The target is the DUF732 domain-containing protein from Mycobacterium fragae, possibly just one domain of it.

Target sequence: MVAGIWLAPIAHADPQDQPFLSFLAEHNVGGDANTAIRAAHIACAQFTDGLPTSTVEAIVARQVPAVGGDRYWIMAGARQFYCPN

Starting binder: MSVASMSREELERRLREAARAVVEELMRTDPAYARKYSREEASRILEEAAEEIVRHEDDATLRRILRHLLSSRNPKADATVFLMEYQSVRNRAR

Computed backbone of the complex, before any changes:
């Protein structure tokens, strides 16, 4: 549950992470938000290095195994919100 | 057969077939995915993505996507491609 701590003046979106986390929630991706964000940045580093999607997927699966079957949505979100290209 | 010579109808059929094949292979080869999703859920997600892509993208885009899918031997990469293209379509619909 999002508590009332998201007050209107403070509730302006976290410009970096809120759109990504909302995207994950929309697609029923749960688990630890910090872990998902870390996995997204790992994916983006590899995409930016020009690695093919199959290689990026294997790296995320190995380096952040906790995201498990959610890694496909996390990679899609990473491309959308952190490394658009 | 070359993707460049495929008709729009052939591109659409091939993309829908690819989505179904990806689901079958992920359920068989990716235990973490199979624990997260039932076969019915996985089919709905990837087939819906394929349908939205087919419905909204021009021939050039379908050819680009299909070229990537035909060069791939990794269903995990293919699932990611479908989801990235689906998100692109949804963003334009806003």
């Amino acid at each position: 549950m999002v508590a009332g701590i998201w007050l209107a003046p403070i509730a302006h979106a976290d410009p970096q992470d809120q759109p990504f986390l909302s995207f994950l929630a929309e697609h029923n991706v749960g688990g630890d938000a910090n872990t998902a964000i870390r996995a997204a940045h790992i994916a983006c580093a590899q995409f930016t290095d020009g690695l093919p999607t199959s290689t990026v997927e294997a790296i995320v699966a190995r380096q952040v195994p906790a995201v498990g079957g959610d890694r496909y949505w996390i990679m899609a979100g990473a491309r959308q919100f952190y490394c658009p290209n | 057969m070359s993707v460049a010579s495929m008709s729009r109808e052939e591109l659409e059929r091939r993309l829908r077939e690819a989505a179904r094949a990806v689901v079958e292979e992920l359920m068989r080869t990716d235990p973490a995915y199979a624990r997260k999703y039932s076969r019915e859920e996985a089919s709905r997600i990837l087939e819906e993505a394929a349908e939205e892509i087919v419905r909204h993208e021009d021939d050039a885009t379908l050819r680009r996507i299909l070229r990537h899918l035909l060069s791939s031997r990794n269903p995990k990469a293919d699932a990611t491609v479908f989801l990235m293209e689906y998100q692109s379509v949804r963003n334009r619909a806003r």

All structures and binding outcomes here were computed, and none was measured in an experiment.

The first mutant of the binder, p.Lys36Arg/p.Asn74Asp, had a much higher predicted affinity than the start and became the running best. In helix 2, Arg36 kept the lysine's salt bridge to target Asp70 and hydrogen bond to the backbone of target Asn28, but leaned on target Gly69 instead of Asp70. Loop residue 74 still touched target Ser54. Arginine's broad guanidinium group may bridge acid and backbone better, though neither replacement was tested alone.

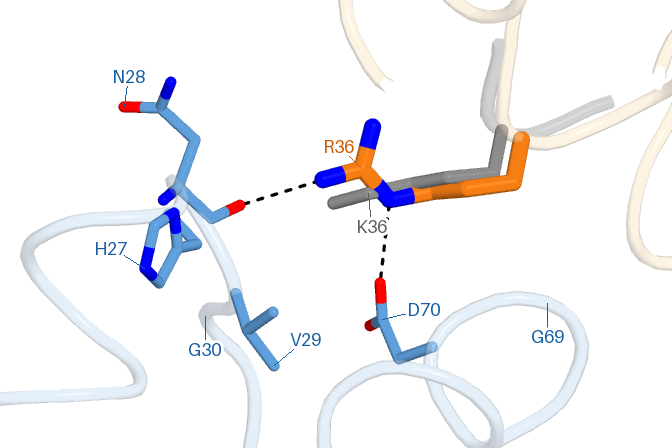
p.Lys36Arg near target Asn28, Gly69 and Asp70, with the old side chain gray, the new one orange and target residues blue. Only one of the repeated predictions is pictured each time, with dashes for its possible hydrogen bonds; the description keeps to bonds found in a majority of the models.

Next, p.Tyr33Met/p.Tyr37Asn was predicted to be very harmful. Tyr33 in helix 2 had rested against target Tyr72, and loop residue Tyr37 had hydrogen-bonded to target Trp73. The mutant could not be placed reliably, suggesting that at least one tyrosine supplied shape or reach that its substitute lacked.

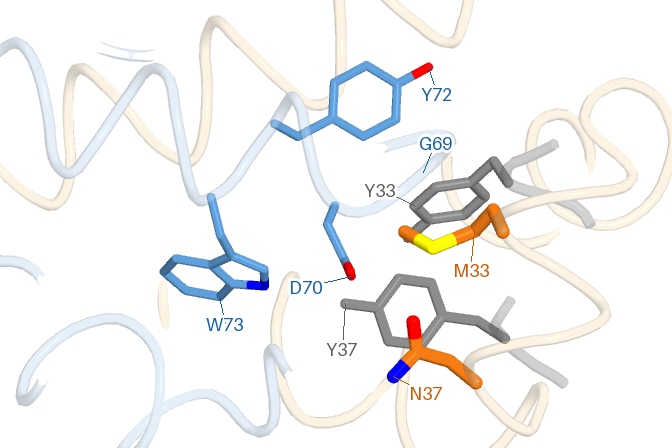
p.Tyr33Met/p.Tyr37Asn beside target Tyr72 and Trp73.

With p.Asp30Ile/p.Ile45Leu, the binder was far less likely to bind, by the model, and its position became uncertain. Loop residue Asp30 had formed a salt bridge with target Arg71 and a hydrogen bond with target Tyr72, neither of which an isoleucine side chain can make. That was the likelier problem, although changing the branching of Ile45, in helix 3 against target Trp73, could have contributed.

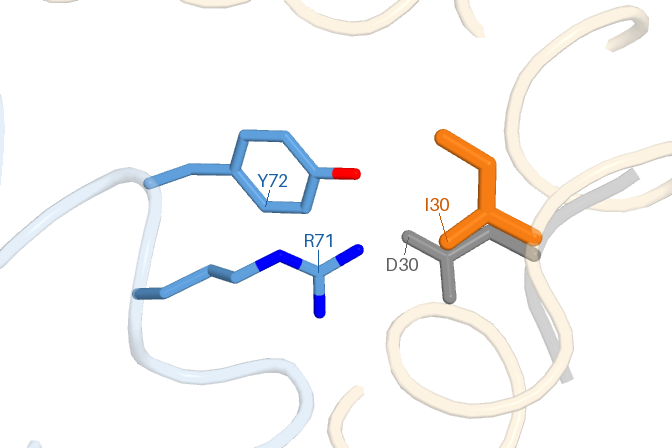
p.Asp30Ile overlaid on the earlier pose, near target Arg71 and Tyr72.

The mutant p.Ala21Arg/p.Val81Leu outperformed the running best in silico and took its place. Neither position, in helices 1 and 5 respectively, touched the target consistently before or after, so contacts did not explain the gain. An indirect effect on the binder's fold was possible.

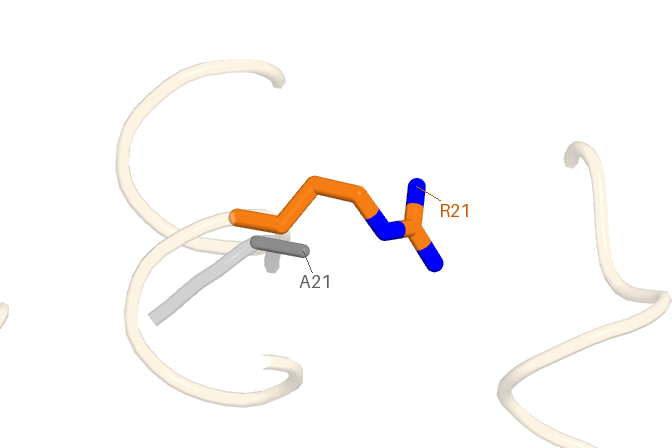
p.Ala21Arg, with no target residue close enough to draw.

Predicted affinity fell steeply with p.Lys76Pro/p.Leu83Ile, both in helix 5. Pro76 retained the lysine's contacts with target Glu57 and Tyr72 and removed a positive charge near target Arg71. Residue 83 stayed on target Trp73 but exchanged Tyr72 for Ala76. Losing that aromatic contact may have mattered, as may the backbone constraints of proline and beta-branched isoleucine.

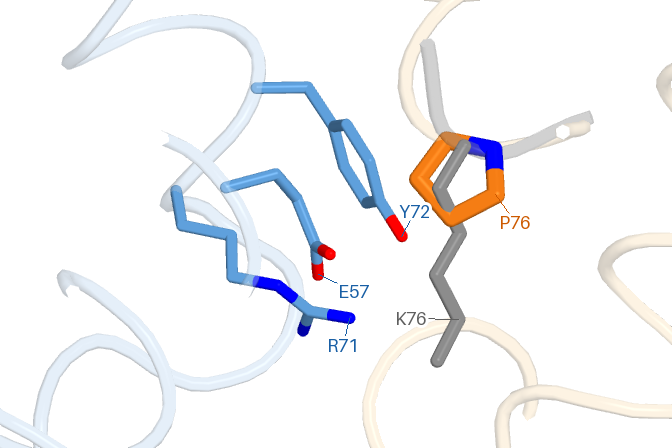
p.Lys76Pro beside target Glu57, Arg71 and Tyr72.

The pair p.Leu26Phe/p.Ala77Thr was predicted to be strongly deleterious. Leu26 in helix 1 had lain against target Tyr72, and Ala77 in helix 5 against target Thr53 and Ser54. Both replacements added bulk, but without a trustworthy model of the complex, crowding remained a guess.

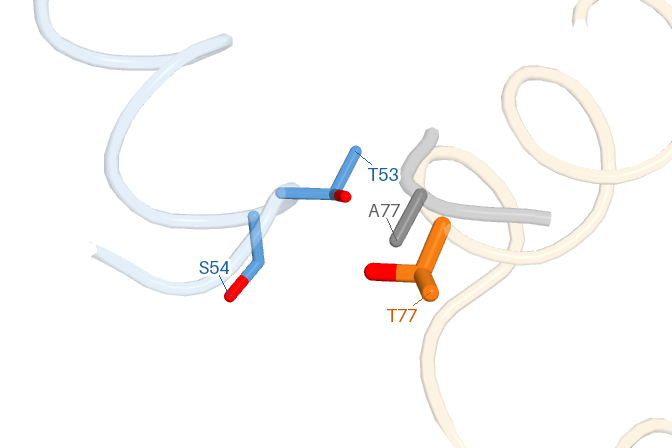
p.Ala77Thr overlaid on the earlier pose, near target Thr53 and Ser54.

On its own, p.Arg36Gly underperformed badly in silico and left no dependable binding pose. Glycine removed the side chain that had reached target Asn28, Gly69 and Asp70, and it may also have loosened helix 2. Position 36 thus looked like an anchor.

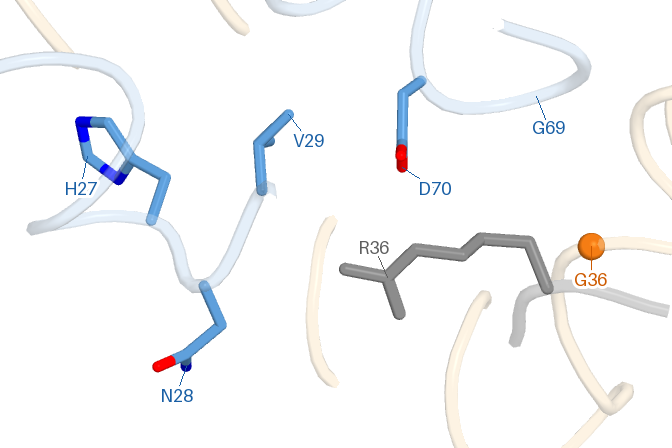
p.Arg36Gly near target Asn28, Gly69 and Asp70.

The single replacement p.Gln87Thr was predicted to be beneficial and was carried into the running best. This helix 5 residue still met target Phe23 and Gln80, although its hydrogen bond to Gln80 disappeared. Binder Asn91 now lay against that glutamine, while binder Ala77 lost touch with target Thr53. A compact side chain apparently fitted better here, and the hydrogen bond was dispensable.

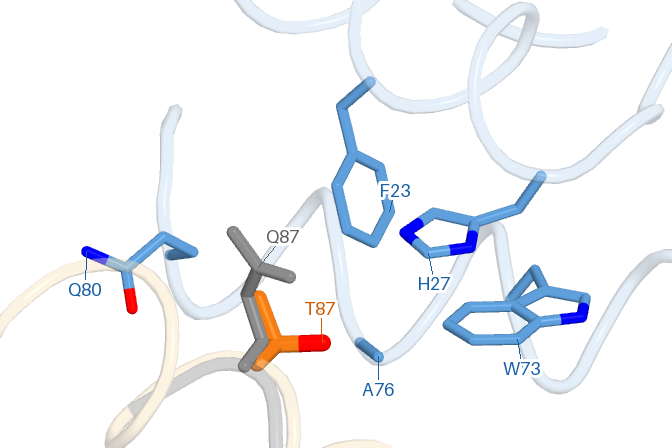
p.Gln87Thr beside target Phe23 and Gln80.

By the model, p.Ile45Trp/p.Thr80Tyr was much less likely to bind. Trp45 added target His27 to its Trp73 contact. Tyr80, in helix 5, spread beyond target Thr53 and Met75 to Phe47, Ala76 and Arg79. Among other shifts, binder Tyr86 gained a hydrogen bond to target His27, while binder Ala77 left target Ser54 and binder Met84 left target Ala76. The large rings may have disturbed a close fit despite touching more of the surface.

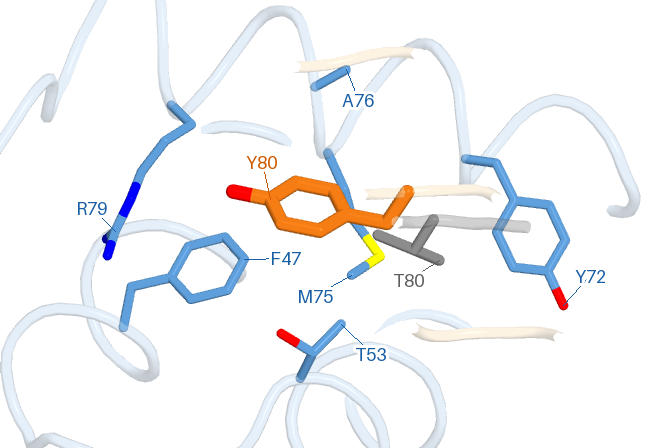
p.Thr80Tyr among target Phe47, Thr53, Met75, Ala76 and Arg79.

The combination p.Ala32Pro/p.Ala77Gln was predicted to be neutral and was not kept. Pro32 in helix 2 sat against target Gly68 as alanine had, and Gln77 reached target Thr53 as well as Ser54. Position 77 therefore seemed to have room for a longer, flexible side chain.

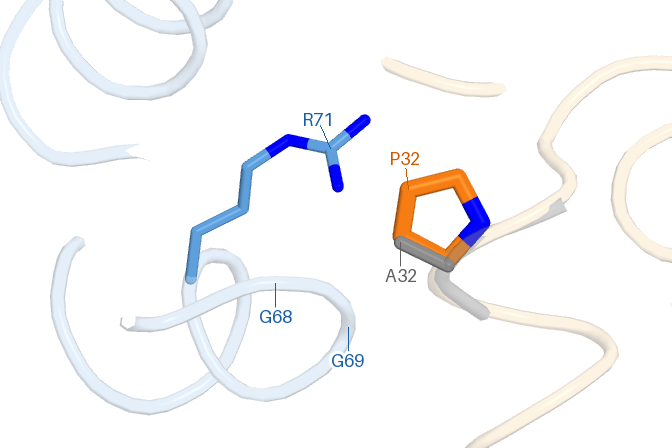
p.Ala32Pro beside target Gly68.

Predicted affinity was far lower for p.Asp30Tyr, whose placement on the target was unresolved. Tyrosine can hydrogen-bond, but it is much larger than aspartate and lacks the charge to pair with target Arg71. Together with the isoleucine mutant, this suggested a need for a small acidic residue beside target Arg71 and Tyr72.

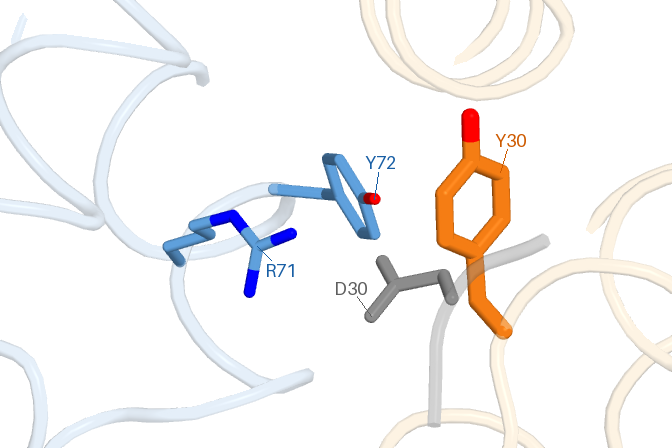
p.Asp30Tyr near target Arg71 and Tyr72.

The mutant p.Arg36Gly/p.Leu83Asp was predicted to be highly deleterious, with no credible pose. It removed the arginine's link to target Asp70 and put a charge where leucine had nestled against target Tyr72 and Trp73. Burying an acid there should be costly, but Gly36 alone had already caused a large predicted loss, so the effect of Asp83 could not be separated.

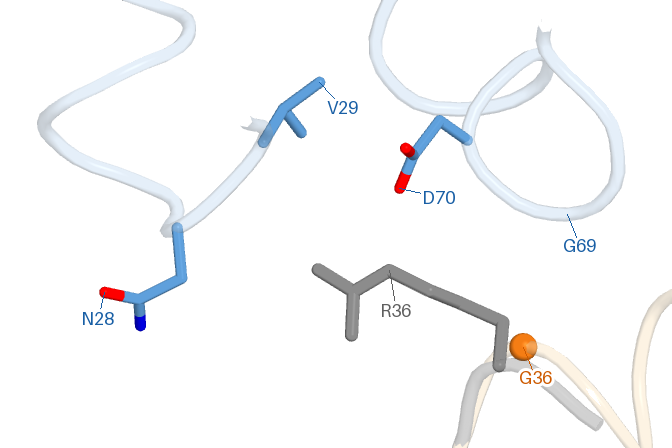
p.Arg36Gly overlaid on the earlier pose, near target Asn28, Gly69 and Asp70.

In silico, p.Lys76Phe/p.Ala77Thr underperformed by a wide margin. Phe76 gave up the lysine's contacts with target Glu57 and Tyr72, while Thr77 extended from target Ser54 to Thr53 and Glu57. The whole binder shifted, separating its Ala79 from target Tyr72 and its Thr80 from target Thr53. New contacts, including a hydrogen bond from binder Tyr37 to target Asp70, apparently did not compensate.

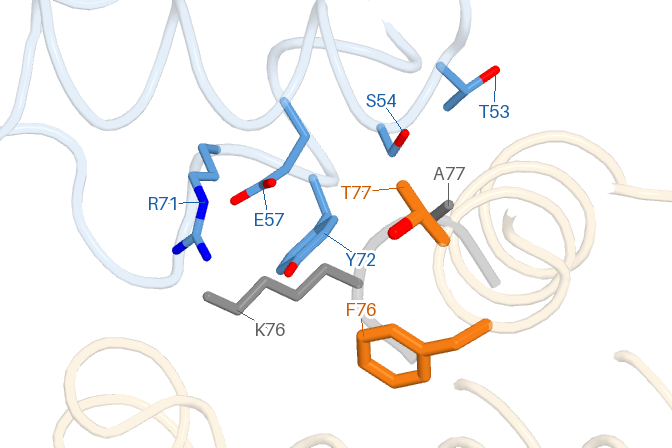
p.Lys76Phe/p.Ala77Thr near target Thr53, Ser54, Glu57 and Tyr72.

For p.Glu57Leu/p.Thr80Lys, predicted affinity dropped sharply and the binding arrangement was left in doubt. The binder's Glu57, in a loop, had made no lasting target contact, whereas Thr80 had fitted against target Thr53 and Met75. As with tyrosine, the longer lysine may have been too large, though both were tested alongside another replacement.

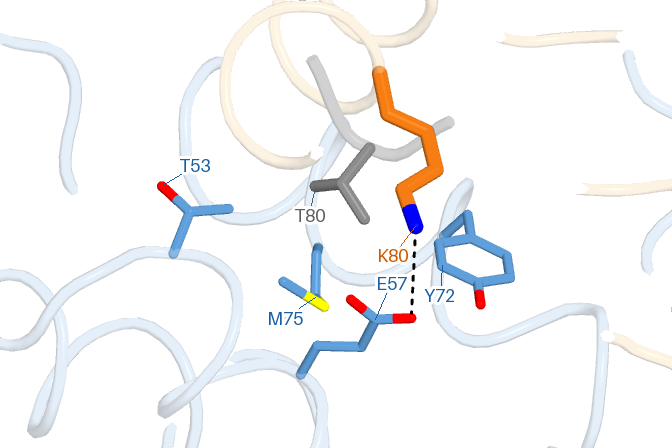
p.Thr80Lys near target Thr53 and Met75.

The model rated p.Leu26Phe/p.Asp74Ser much less likely to bind. Phe26 pressed against target Tyr72, which leucine by now only grazed, while Ser74 brushed target Ser54 as aspartate had. Binder Tyr37 lost its hydrogen bond to target Trp73, binder Ala79 left target Tyr72, and binder Asp30 approached the like-charged target Glu57. Both Phe26 mutants had fared poorly, hinting that the ring disrupted packing around target Tyr72.

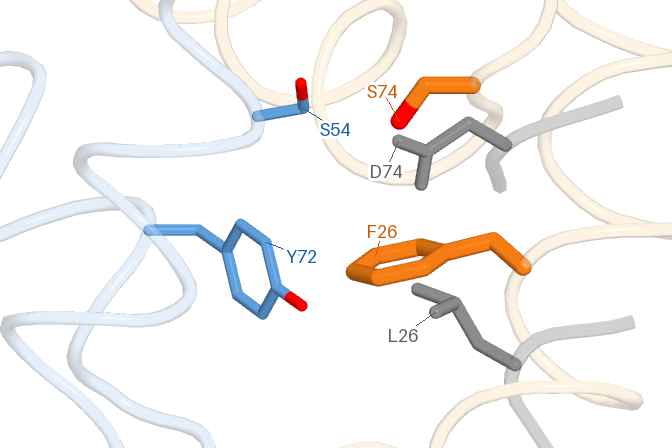
p.Leu26Phe/p.Asp74Ser near target Ser54 and Tyr72.

The replacements p.Ala77Ser/p.Arg94Glu were together predicted to be harmless, but brought no gain and were not kept. Ser77 preserved the contact with target Ser54. Reversing the terminal residue's charge removed its salt bridge to target Glu26, and binder Tyr37 lost its hydrogen bond to target Trp73. Neither interaction appeared essential.

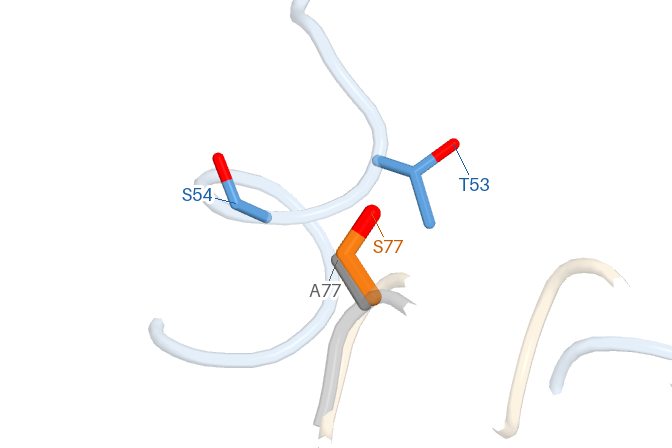
p.Ala77Ser beside target Thr53 and Ser54.

The best design overall was p.Ala21Arg/p.Lys36Arg/p.Asn74Asp/p.Val81Leu/p.Gln87Thr, with a confidently modelled interface and a much higher predicted affinity than the start.

Final binder: MSVASMSREELERRLREAARRVVEELMRTDPAYARRYSREEASRILEEAAEEIVRHEDDATLRRILRHLLSSRDPKADATLFLMEYTSVRNRAR

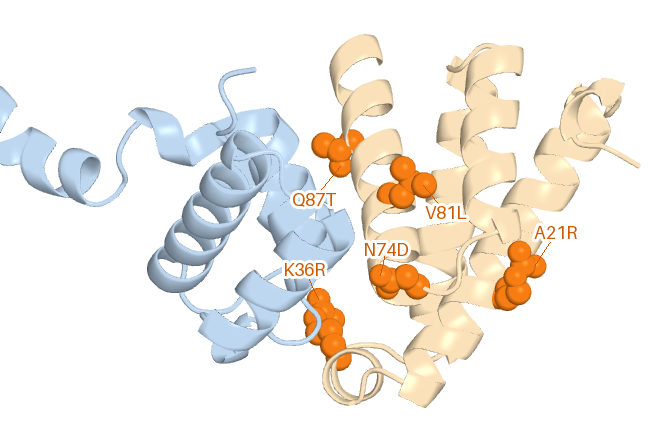
The final complex, with the target pale blue, the binder pale orange and side chains that differ from the start as orange spheres.

For this target, the predictions favored polar anchors around an aromatic patch. The clearest were binder Asp30, a short acid facing target Arg71 and Tyr72, and binder Arg36, a long base reaching target Asp70 and the Asn28 backbone. Binder Tyr33, Ile45 and Leu83 supplied hydrophobic cover for target Tyr72 and Trp73, although evidence for their importance came only from paired replacements. Along helix 5, the predictions favored retaining Lys76 and using compact threonines at 80, against target Thr53 and Met75, and at 87, against target Phe23 and Gln80.

Binder positions 32, 77 and 94 tolerated some variation, though both Thr77 mutants scored poorly. The predictions argued most directly against removing either anchor and, more tentatively, against bulky side chains at binder positions 26, 45, 76 and 80, even where they added contacts.